The target is glutaredoxin from Sphingobacterium: MARIIKFEKNDCAPCAQVSAYLDQKGIQYETINPFDQPELAVKFKVRTVPTVIVLEDEEIKSRIIGFKPEELASIAQ

The starting binder is an antibody Fv: VH: QVQLQETGGGLVQPGASMKLSCKASGFTFTDNFVYWVRQRPGQGLEWVAWIDISFNLKDYNDKVKGRATITRDTSSNTAYLQMSSLTSEDTAVYYCARDETTEYYWGQGTTVTVSS VL: DIVLTQTPLTLPVSPGQRATISCRASQSPGPLSNMLRQWYQQKPGQPPKLLVYWGTKLGSGVPARFSGSGSGTDFTLTIHPVEPEDFATYFCQQVASRSYTFGGGTKLEIK

Folding the sequences together gives this model.
Amino acid sequence: MARIIKFEKNDCAPCAQVSAYLDQKGIQYETINPFDQPELAVKFKVRTVPTVIVLEDEEIKSRIIGFKPEELASIAQ
Amino acid sequence: QVQLQETGGGLVQPGASMKLSCKASGFTFTDNFVYWVRQRPGQGLEWVAWIDISFNLKDYNDKVKGRATITRDTSSNTAYLQMSSLTSEDTAVYYCARDETTEYYWGQGTTVTVSS
Amino acid sequence: DIVLTQTPLTLPVSPGQRATISCRASQSPGPLSNMLRQWYQQKPGQPPKLLVYWGTKLGSGVPARFSGSGSGTDFTLTIHPVEPEDFATYFCQQVASRSYTFGGGTKLEIK
């Protein structure tokens, strides 16, 4: 199964928009704040928030930078 | 091929300062993260410091906090490690390394010898 | 701070045999622990060379006789069969809590 990871920070309007989209679609996701866990941002080559990573079998299958509903729609199973 | 080259090692006196350089050549997919690792004679590997420009973060091993500074010059693709108040415990080979996603690169190392 | 305990310190084996090297973290870095774990090989006078990244994935050009596995606080490197060029020192690494911690090393020696 794919893991959906959203990199976010506090007080981030586009991060909130991504969360609202995923929640409305019933998509489960984990959140990571690069300021709390910078090592994960480095390992996933995440350089800005929001960034959504779709991880399958410990491989990055998708990377969505910013609030992009058309790209987020591709996550639906 | 990616190459990382450390420079700035050599013989220094106790209490002195040093500044090591790490320059990348041949490529870079990412200039945003670098870390330094040292290896004392006959010992294992010990991280020293890292810098991440994407989120403006850096940190240091507790053994060097207060006397070490890591900086990065992205225009020259070079990272720096500066340390002061050197002691014999700082004698080591110093490596710079970059690791993001699947890209893991280490330099050849530069030797710092602190002798009394 | 996270401590990595690497065992054994010295591992004598003959070529053709299996070598297993263990690393134990004082605590897990969380649910993505494998993504934060690496294994390195180091020969005298050389920098470390990546063998395994993300806990289980082989670095570029690394032979299939190397494998990594683990979960929770424990992770391992296995070499099977051991070849003459594999006699070297091996280090585990875990990145967590802003620290890039290495294990103490295991010297793989010819028996």
């Amino acid at each position: 199964m794919a893991r959906i990871i959203k990199f976010e920070k506090n007080d981030c309007a586009p991060c909130a928009q991504v969360s609202a989209y995923l929640d409305q679609k019933g998509i489960q996701y984990e959140t990571i704040n690069p300021f709390d866990q910078p090592e994960l941002a480095v390992k996933f080559k995440v350089r800005t928030v929001p960034t959504v990573i779709v991880l399958e079998d410990e491989e990055i299958k998708s990377r969505i930078i910013g609030f992009k509903p058309e790209e987020l729609a591709s996550i639906a199973q | 091929q990616v190459q990382l080259q450390e420079t700035g090692g050599g013989l220094v006196q106790p209490g002195a300062s040093m500044k090591l350089s790490c320059k990348a050549s041949g490529f870079t997919f990412t200039d945003n993260f670098v870390y330094w690792v040292r290896q004392r004679p006959g010992q294992g590997l010990e991280w020293v410091a890292w810098i991440d420009i994407s989120f403006n973060l850096k940190d240091y091993n507790d053994k060097v906090k207060g006397r070490a500074t890591i900086t990065r010059d992205t225009s020259s693709n070079t990272a720096y490690l500066q340390m002061s108040s050197l002691t014999s415990e700082d004698t080591a080979v110093y490596y710079c390394a970059r690791d993001e996603t699947t890209e893991y690169y280490w330099g050849q190392g530069t030797t710092v010898t602190v002798s009394s | 701070d996270i401590v990595l305990t690497q065992t054994p310190l010295t591992l004598p084996v003959s070529p053709g045999q299996r070598a297993t090297i263990s690393c134990r973290a004082s605590q897990s870095p969380g649910p993505l622990s494998n993504m934060l774990r690496q294994w390195y090989q180091q020969k005298p006078g050389q920098p470390p060379k990546l063998l395994v990244y993300w806990g289980t994935k082989l670095g570029s050009g690394v032979p299939a006789r190397f494998s990594g596995s683990g979960s929770g606080t424990d992770f391992t490197l296995t070499i099977h069969p051991v070849e003459p060029e594999d006699f070297a020192t091996y280090f585990c690494q875990q990145v967590a809590s802003r620290s890039y911690t290495f294990g103490g090393g295991t010297k793989l020696e010819i028996k």

The site centres on a target helix, Pro38 to Phe44, with loops on either side carrying Phe35 and Arg47, and extends to a patch around Leu55 and Glu58. Binder residues are marked VH or VL, and all others belong to the target. Numbering runs sequentially along each chain, not by an antibody scheme.

Nothing here is measured: every structure and every effect on binding is a model's prediction.

Problem: VH Asn32 rests against target Arg47. If we change asparagine 32 to aspartate, should we expect the binder to improve?

Solution: No, expect a decline. The aspartate only grazes Arg47, which forms a salt bridge with VH Asp31 instead, and VL Thr56 loses its hydrogen bond to Glu58. The new bridge apparently doesn't cover the losses.

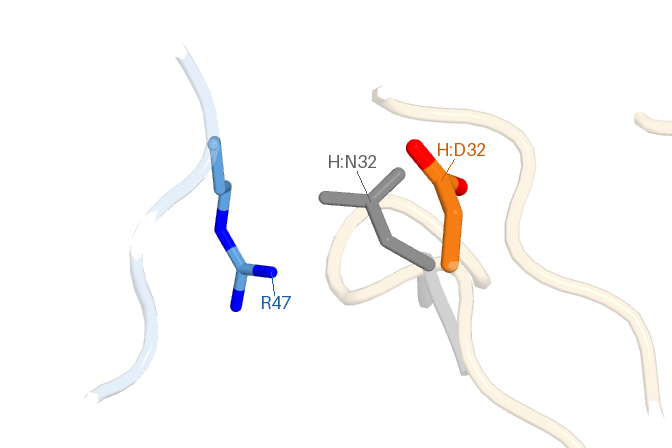
VH asparagine 32 to aspartate beside Arg47, with the old side chain gray, the new one orange and target residues blue. In every panel, a dashed line is a polar contact in that particular model; the text goes by what most predictions agree on, which may be fewer bonds.

Problem: This variant combines VH phenylalanine 33 to tyrosine, VH threonine 101 to glutamate and VL leucine 32 to aspartate. The phenylalanine contacts Val42, the threonine skims Val42 through Lys45, and the leucine sits against Arg3, Ile5, Leu40 and Phe44. Would ordering it give me a better binder?

Solution: No, a far worse one is predicted, with no reliable placement on the target. Putting a charge against the leucine's mostly greasy patch is a plausible cause, but the edits can't be separated.

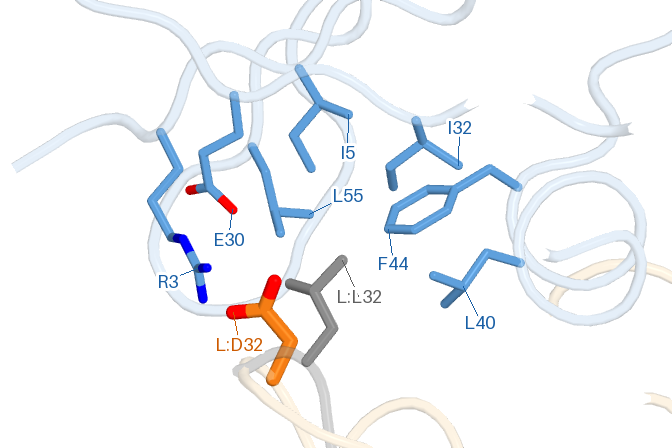
VL leucine 32 to aspartate, laid onto the earlier pose near Arg3, Ile5, Leu40 and Phe44.

Problem: VH Phe55 nestles among Pro34, Phe35 and Val46 through Val49. Would phenylalanine 55 to isoleucine be expected to raise or lower binding?

Solution: Lower it sharply, the model predicts, and no clear binding position emerges. Isoleucine is hydrophobic too, so spanning these two target loops probably takes a broad, flat ring.

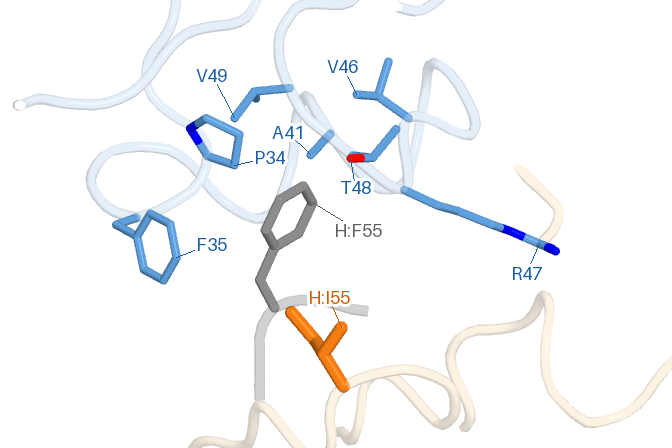
VH phenylalanine 55 to isoleucine, laid onto the earlier pose among Pro34, Phe35 and Val46 through Val49.

Problem: At that same site between the loops, does the VH phenylalanine 55 to proline variant retain less predicted affinity than the best design so far?

Solution: Yes, far less, and the model can't place it with confidence. Proline likely leaves much of the ring's space empty, and may also bend the binder's loop.

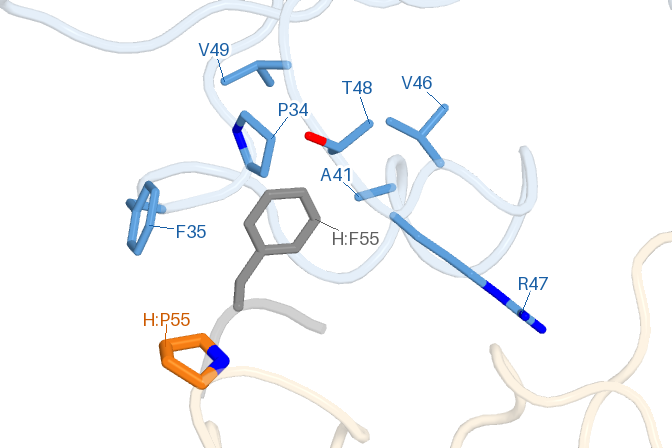
VH phenylalanine 55 to proline, overlaid on the earlier pose near Pro34, Phe35 and Arg47.

Problem: VH Asp52 hardly reaches Val42. If we introduce aspartate 52 to tyrosine, should we expect improvement?

Solution: Yes, improvement is expected, and the edit is kept. The tyrosine lies against Ala41 and Val42 and hydrogen-bonds to the backbone of Ala41 and Val46. Its ring seems to fill a gap while carrying a hydroxyl to groups the aspartate can't reach.

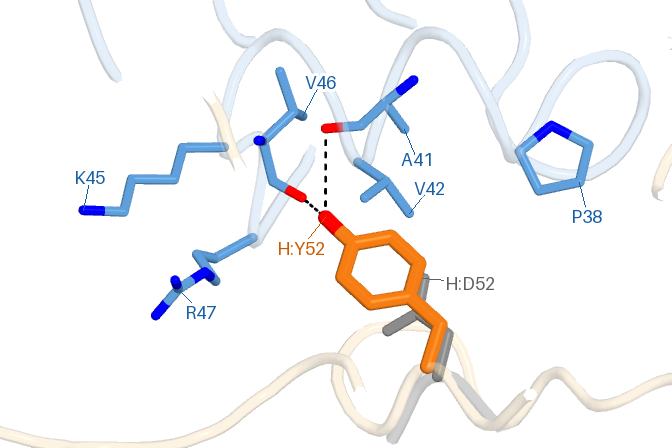
VH aspartate 52 to tyrosine, with Ala41, Val42 and Val46.

Problem: Take VH phenylalanine 55 to threonine, VH aspartate 99 to asparagine and VL serine 97 to glutamate together. The old residues supply, respectively, the ring between the loops, a salt bridge to Lys43 and a backbone hydrogen bond to Glu39. Would this give me a better binder?

Solution: No, it is predicted to be much worse, with no dependable pose. Losing the ring could be enough, given the single edits there, though removing the salt bridge may add to the damage.

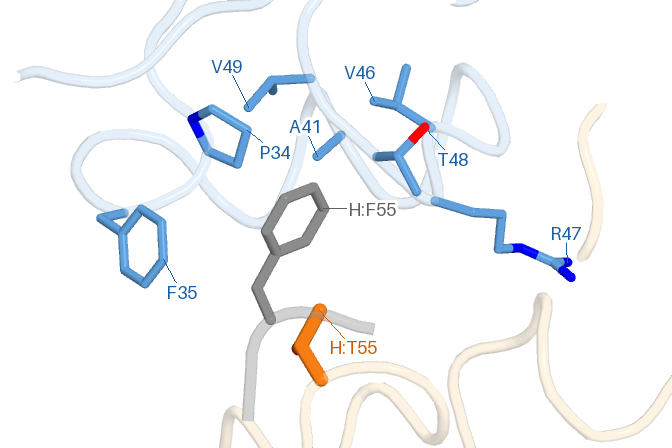
VH phenylalanine 55 to threonine, laid onto the earlier pose near Phe35, Val46 and Arg47.

Problem: VL Val95 touches Glu39 on the helix. Relative to the best design so far, would valine 95 to phenylalanine be expected to raise or lower binding?

Solution: Raise it, the model predicts, so this edit carries forward too. The ring keeps the Glu39 contact and adds Val42 and Lys43. Nearby, VH Glu100 switches its salt bridge from Arg47 to Lys45, and VH Thr101 loses its hydrogen bonding to Lys43. Fuller coverage of the helix probably explains the gain.

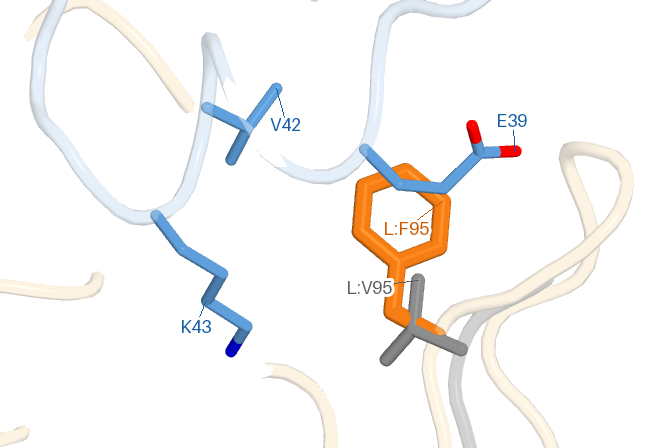
VL valine 95 to phenylalanine, with Glu39, Val42 and Lys43.

Problem: VH Ser54 leans on Arg47. Does the serine 54 to alanine variant retain less predicted affinity?

Solution: No, it retains about the same, and serine stays. Alanine makes the same contact, suggesting that the hydroxyl contributes little.

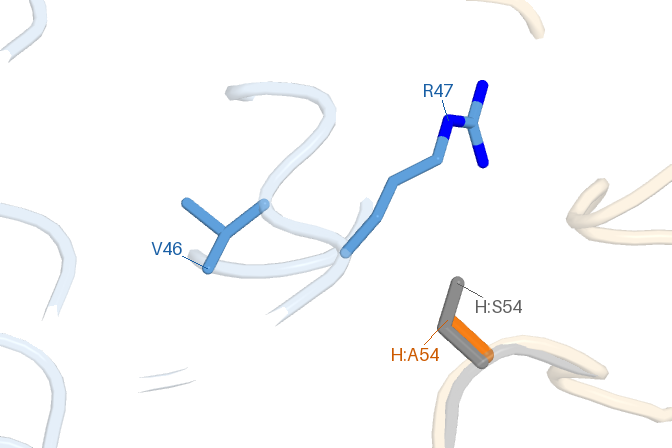
VH serine 54 to alanine, beside Val46 and Arg47.

Problem: VL Arg98 lies along Pro38, and its backbone hydrogen-bonds to Glu39. Should we expect arginine 98 to threonine to improve the binder?

Solution: No, expect a steep decline. Threonine only brushes Pro38 and the hydrogen bond disappears, as does the contact between VL Trp54 and Phe44. A short, branched side chain may fail both to cover the proline and to hold the binder's loop in place.

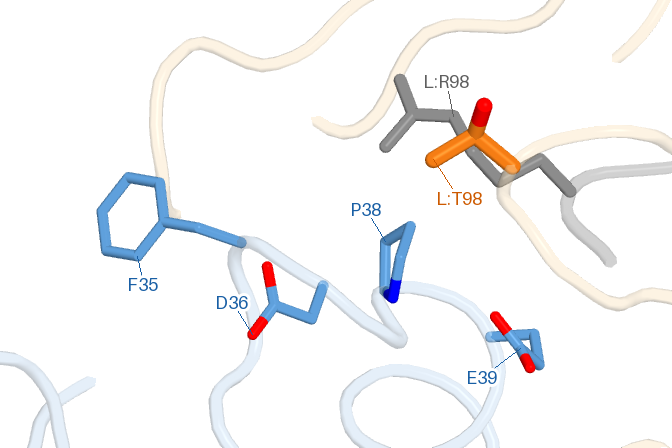
VL arginine 98 to threonine, with Phe35, Asp36, Pro38 and Glu39.

Problem: In VH, we combine aspartate 31 to alanine, serine 54 to glutamine and phenylalanine 55 to glutamate. The aspartate skims Lys45 and Arg47, the serine contacts Arg47, and the ring spans the two loops. Would ordering this give me a better binder?

Solution: No, the prediction is far worse. The alanine makes no lasting contact, and the glutamine and glutamate scarcely reach Arg47. Trading the ring for a charge is the likeliest cause, though this variant doesn't isolate it.

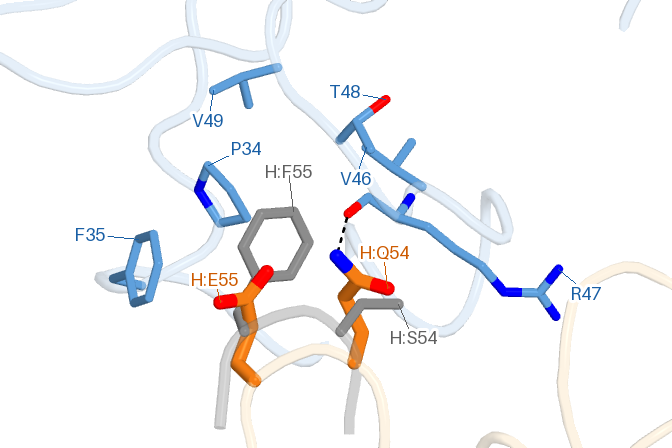
VH phenylalanine 55 to glutamate and serine 54 to glutamine, near Pro34, Phe35 and Arg47.

Problem: Consider VH phenylalanine 33 to leucine, VH phenylalanine 55 to aspartate and VL phenylalanine 95 to leucine. The first ring touches Val42, the second both loops, and the third Glu39, Val42 and Lys43. Should predicted binding rise or fall?

Solution: It falls a long way, and the binder docks differently. VH Leu33 grazes Lys45 and Arg47, VH Asp55 forms a salt bridge with Arg63, and the backbone of VL Leu95 hydrogen-bonds to Arg47. Together, the rings appear to anchor the original orientation.

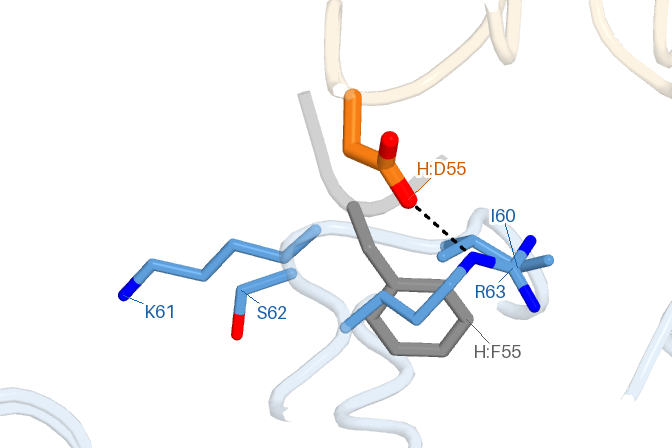
VH phenylalanine 55 to aspartate, with the old binder laid onto the new pose near Ile60 through Arg63.

Problem: VH Asp99 forms a salt bridge with Lys43 and a backbone hydrogen bond to Lys45. Does the aspartate 99 to tryptophan variant retain less predicted affinity?

Solution: Yes, much less. Tryptophan touches Val42 but gives up both interactions, and VL Met35 and VL Trp54 come away from Phe44. Bulk seems a poor substitute for a negative charge beside these lysines.

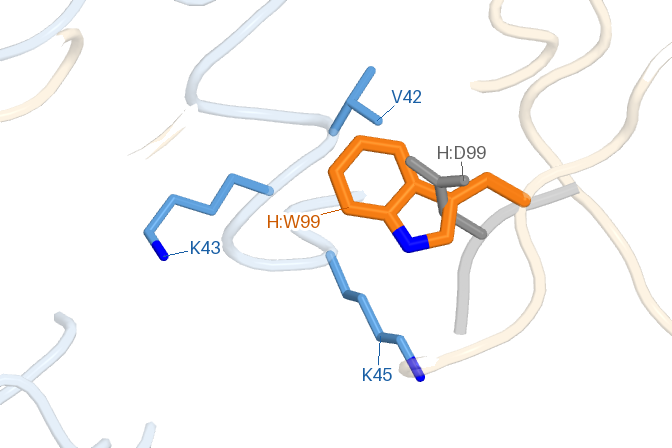
VH aspartate 99 to tryptophan, with Val42, Lys43 and Lys45.

Problem: This variant joins VH phenylalanine 29 to arginine, VH tyrosine 104 to glutamate and VL serine 99 to lysine. The tyrosine just brushes Lys43, and the others have no stable target contact. Should we expect improvement?

Solution: Yes, improvement is expected, and all three edits are kept. VH Arg29 lies against Arg47 despite their like charges, and VH Asn32 gains a hydrogen bond to the backbone of Val46. The glutamate and lysine have no consistent target contact. The contacts don't clearly explain the gain, and no single edit can take credit.

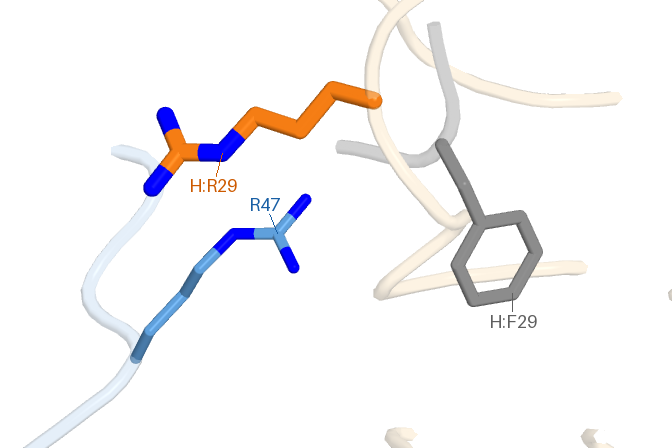
VH phenylalanine 29 to arginine, beside Arg47.

Problem: VL Phe95 covers Glu39, Val42 and Lys43. Would phenylalanine 95 to tyrosine be expected to raise or lower binding?

Solution: Lower it, according to the model. Tyrosine touches the same residues, so contacts offer no explanation. Its hydroxyl may be shielded from water without finding a partner.

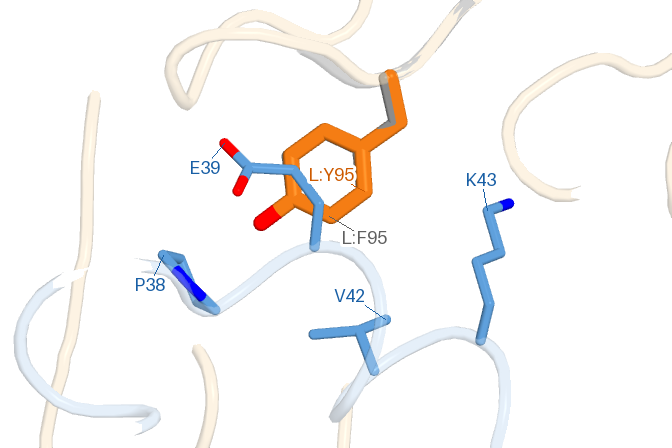
VL phenylalanine 95 to tyrosine, with Pro38, Glu39, Val42 and Lys43.

Problem: VL Met35 sits against Phe44, Leu55 and Glu58. Does the methionine 35 to leucine variant retain less predicted affinity?

Solution: No, about the same, so methionine stays. Leucine trades Leu55 for Leu40, while VL Tyr100 loses a hydrogen bond to Lys43. Either hydrophobic side chain seems to suit this patch.

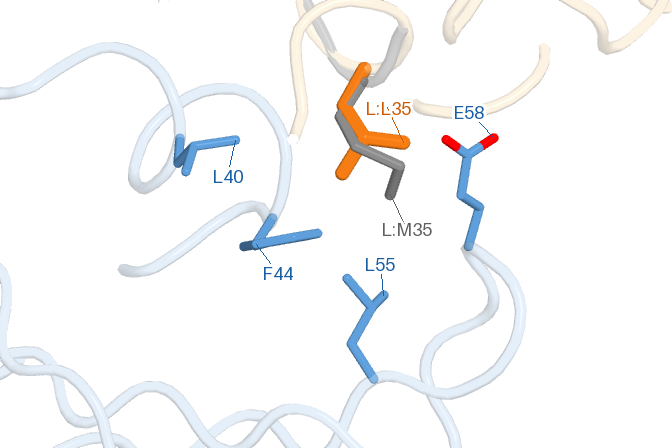
VL methionine 35 to leucine, among Leu40, Phe44, Leu55 and Glu58.

Problem: VL Arg98 still contacts Pro38 and bonds to Glu39 through its backbone. Would ordering arginine 98 to lysine give me a better binder?

Solution: No, an equivalent one is predicted, and arginine stays. Lysine preserves both interactions. Set beside the threonine result, this suggests that the position needs length, positive charge or both.

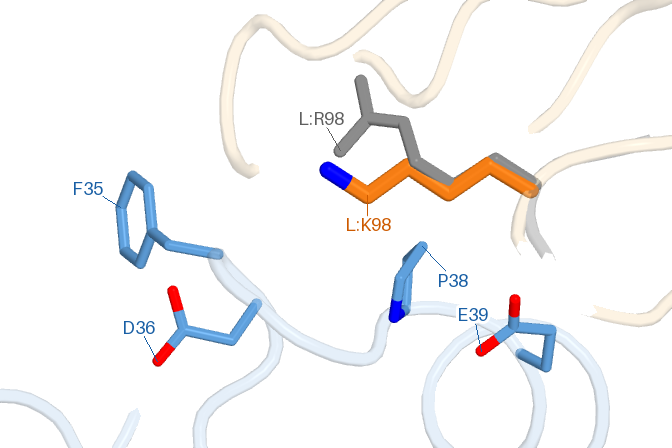
VL arginine 98 to lysine, with Phe35, Asp36, Pro38 and Glu39.

The best design overall carries VH phenylalanine 29 to arginine, aspartate 52 to tyrosine and tyrosine 104 to glutamate, plus VL valine 95 to phenylalanine and serine 99 to lysine. It is predicted to bind far better than the start.

Its sequence is: VH: QVQLQETGGGLVQPGASMKLSCKASGFTRTDNFVYWVRQRPGQGLEWVAWIYISFNLKDYNDKVKGRATITRDTSSNTAYLQMSSLTSEDTAVYYCARDETTEEYWGQGTTVTVSS VL: DIVLTQTPLTLPVSPGQRATISCRASQSPGPLSNMLRQWYQQKPGQPPKLLVYWGTKLGSGVPARFSGSGSGTDFTLTIHPVEPEDFATYFCQQFASRKYTFGGGTKLEIK

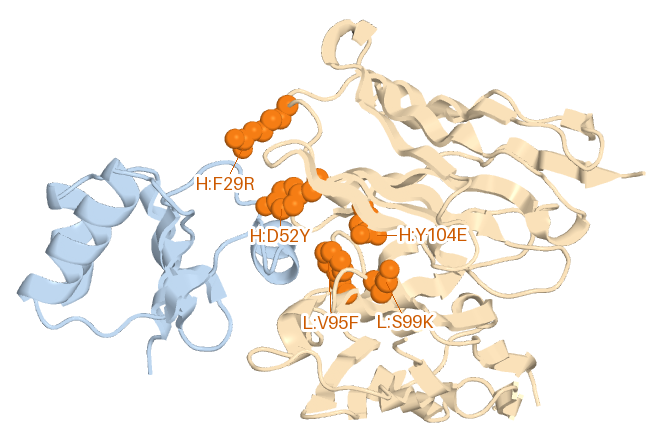
The whole final complex, with the target pale blue, the binder pale orange and side chains that differ from the start as orange spheres.

Against this target, the predictions favor aromatic rings over the helix and its flanking loops: phenylalanine at VH 55 between the loops, tyrosine at VH 52 to reach the target's backbone, and phenylalanine, ahead of valine or tyrosine, at VL 95. They also favor aspartate at VH 99 for Lys43 and Lys45, asparagine over aspartate at VH 32, and arginine or lysine at VL 98 against Pro38. Hydrophobic side chains at VL 32 and VL 35 appear to suit the patch around Leu40, Phe44 and Leu55.

There is room for alanine at VH 54 or leucine at VL 35. The predictions argue against removing the ring at VH 55, swapping the charge at VH 99 for bulk or putting a short, branched residue at VL 98, and, less certainly, against placing a charge at VL 32.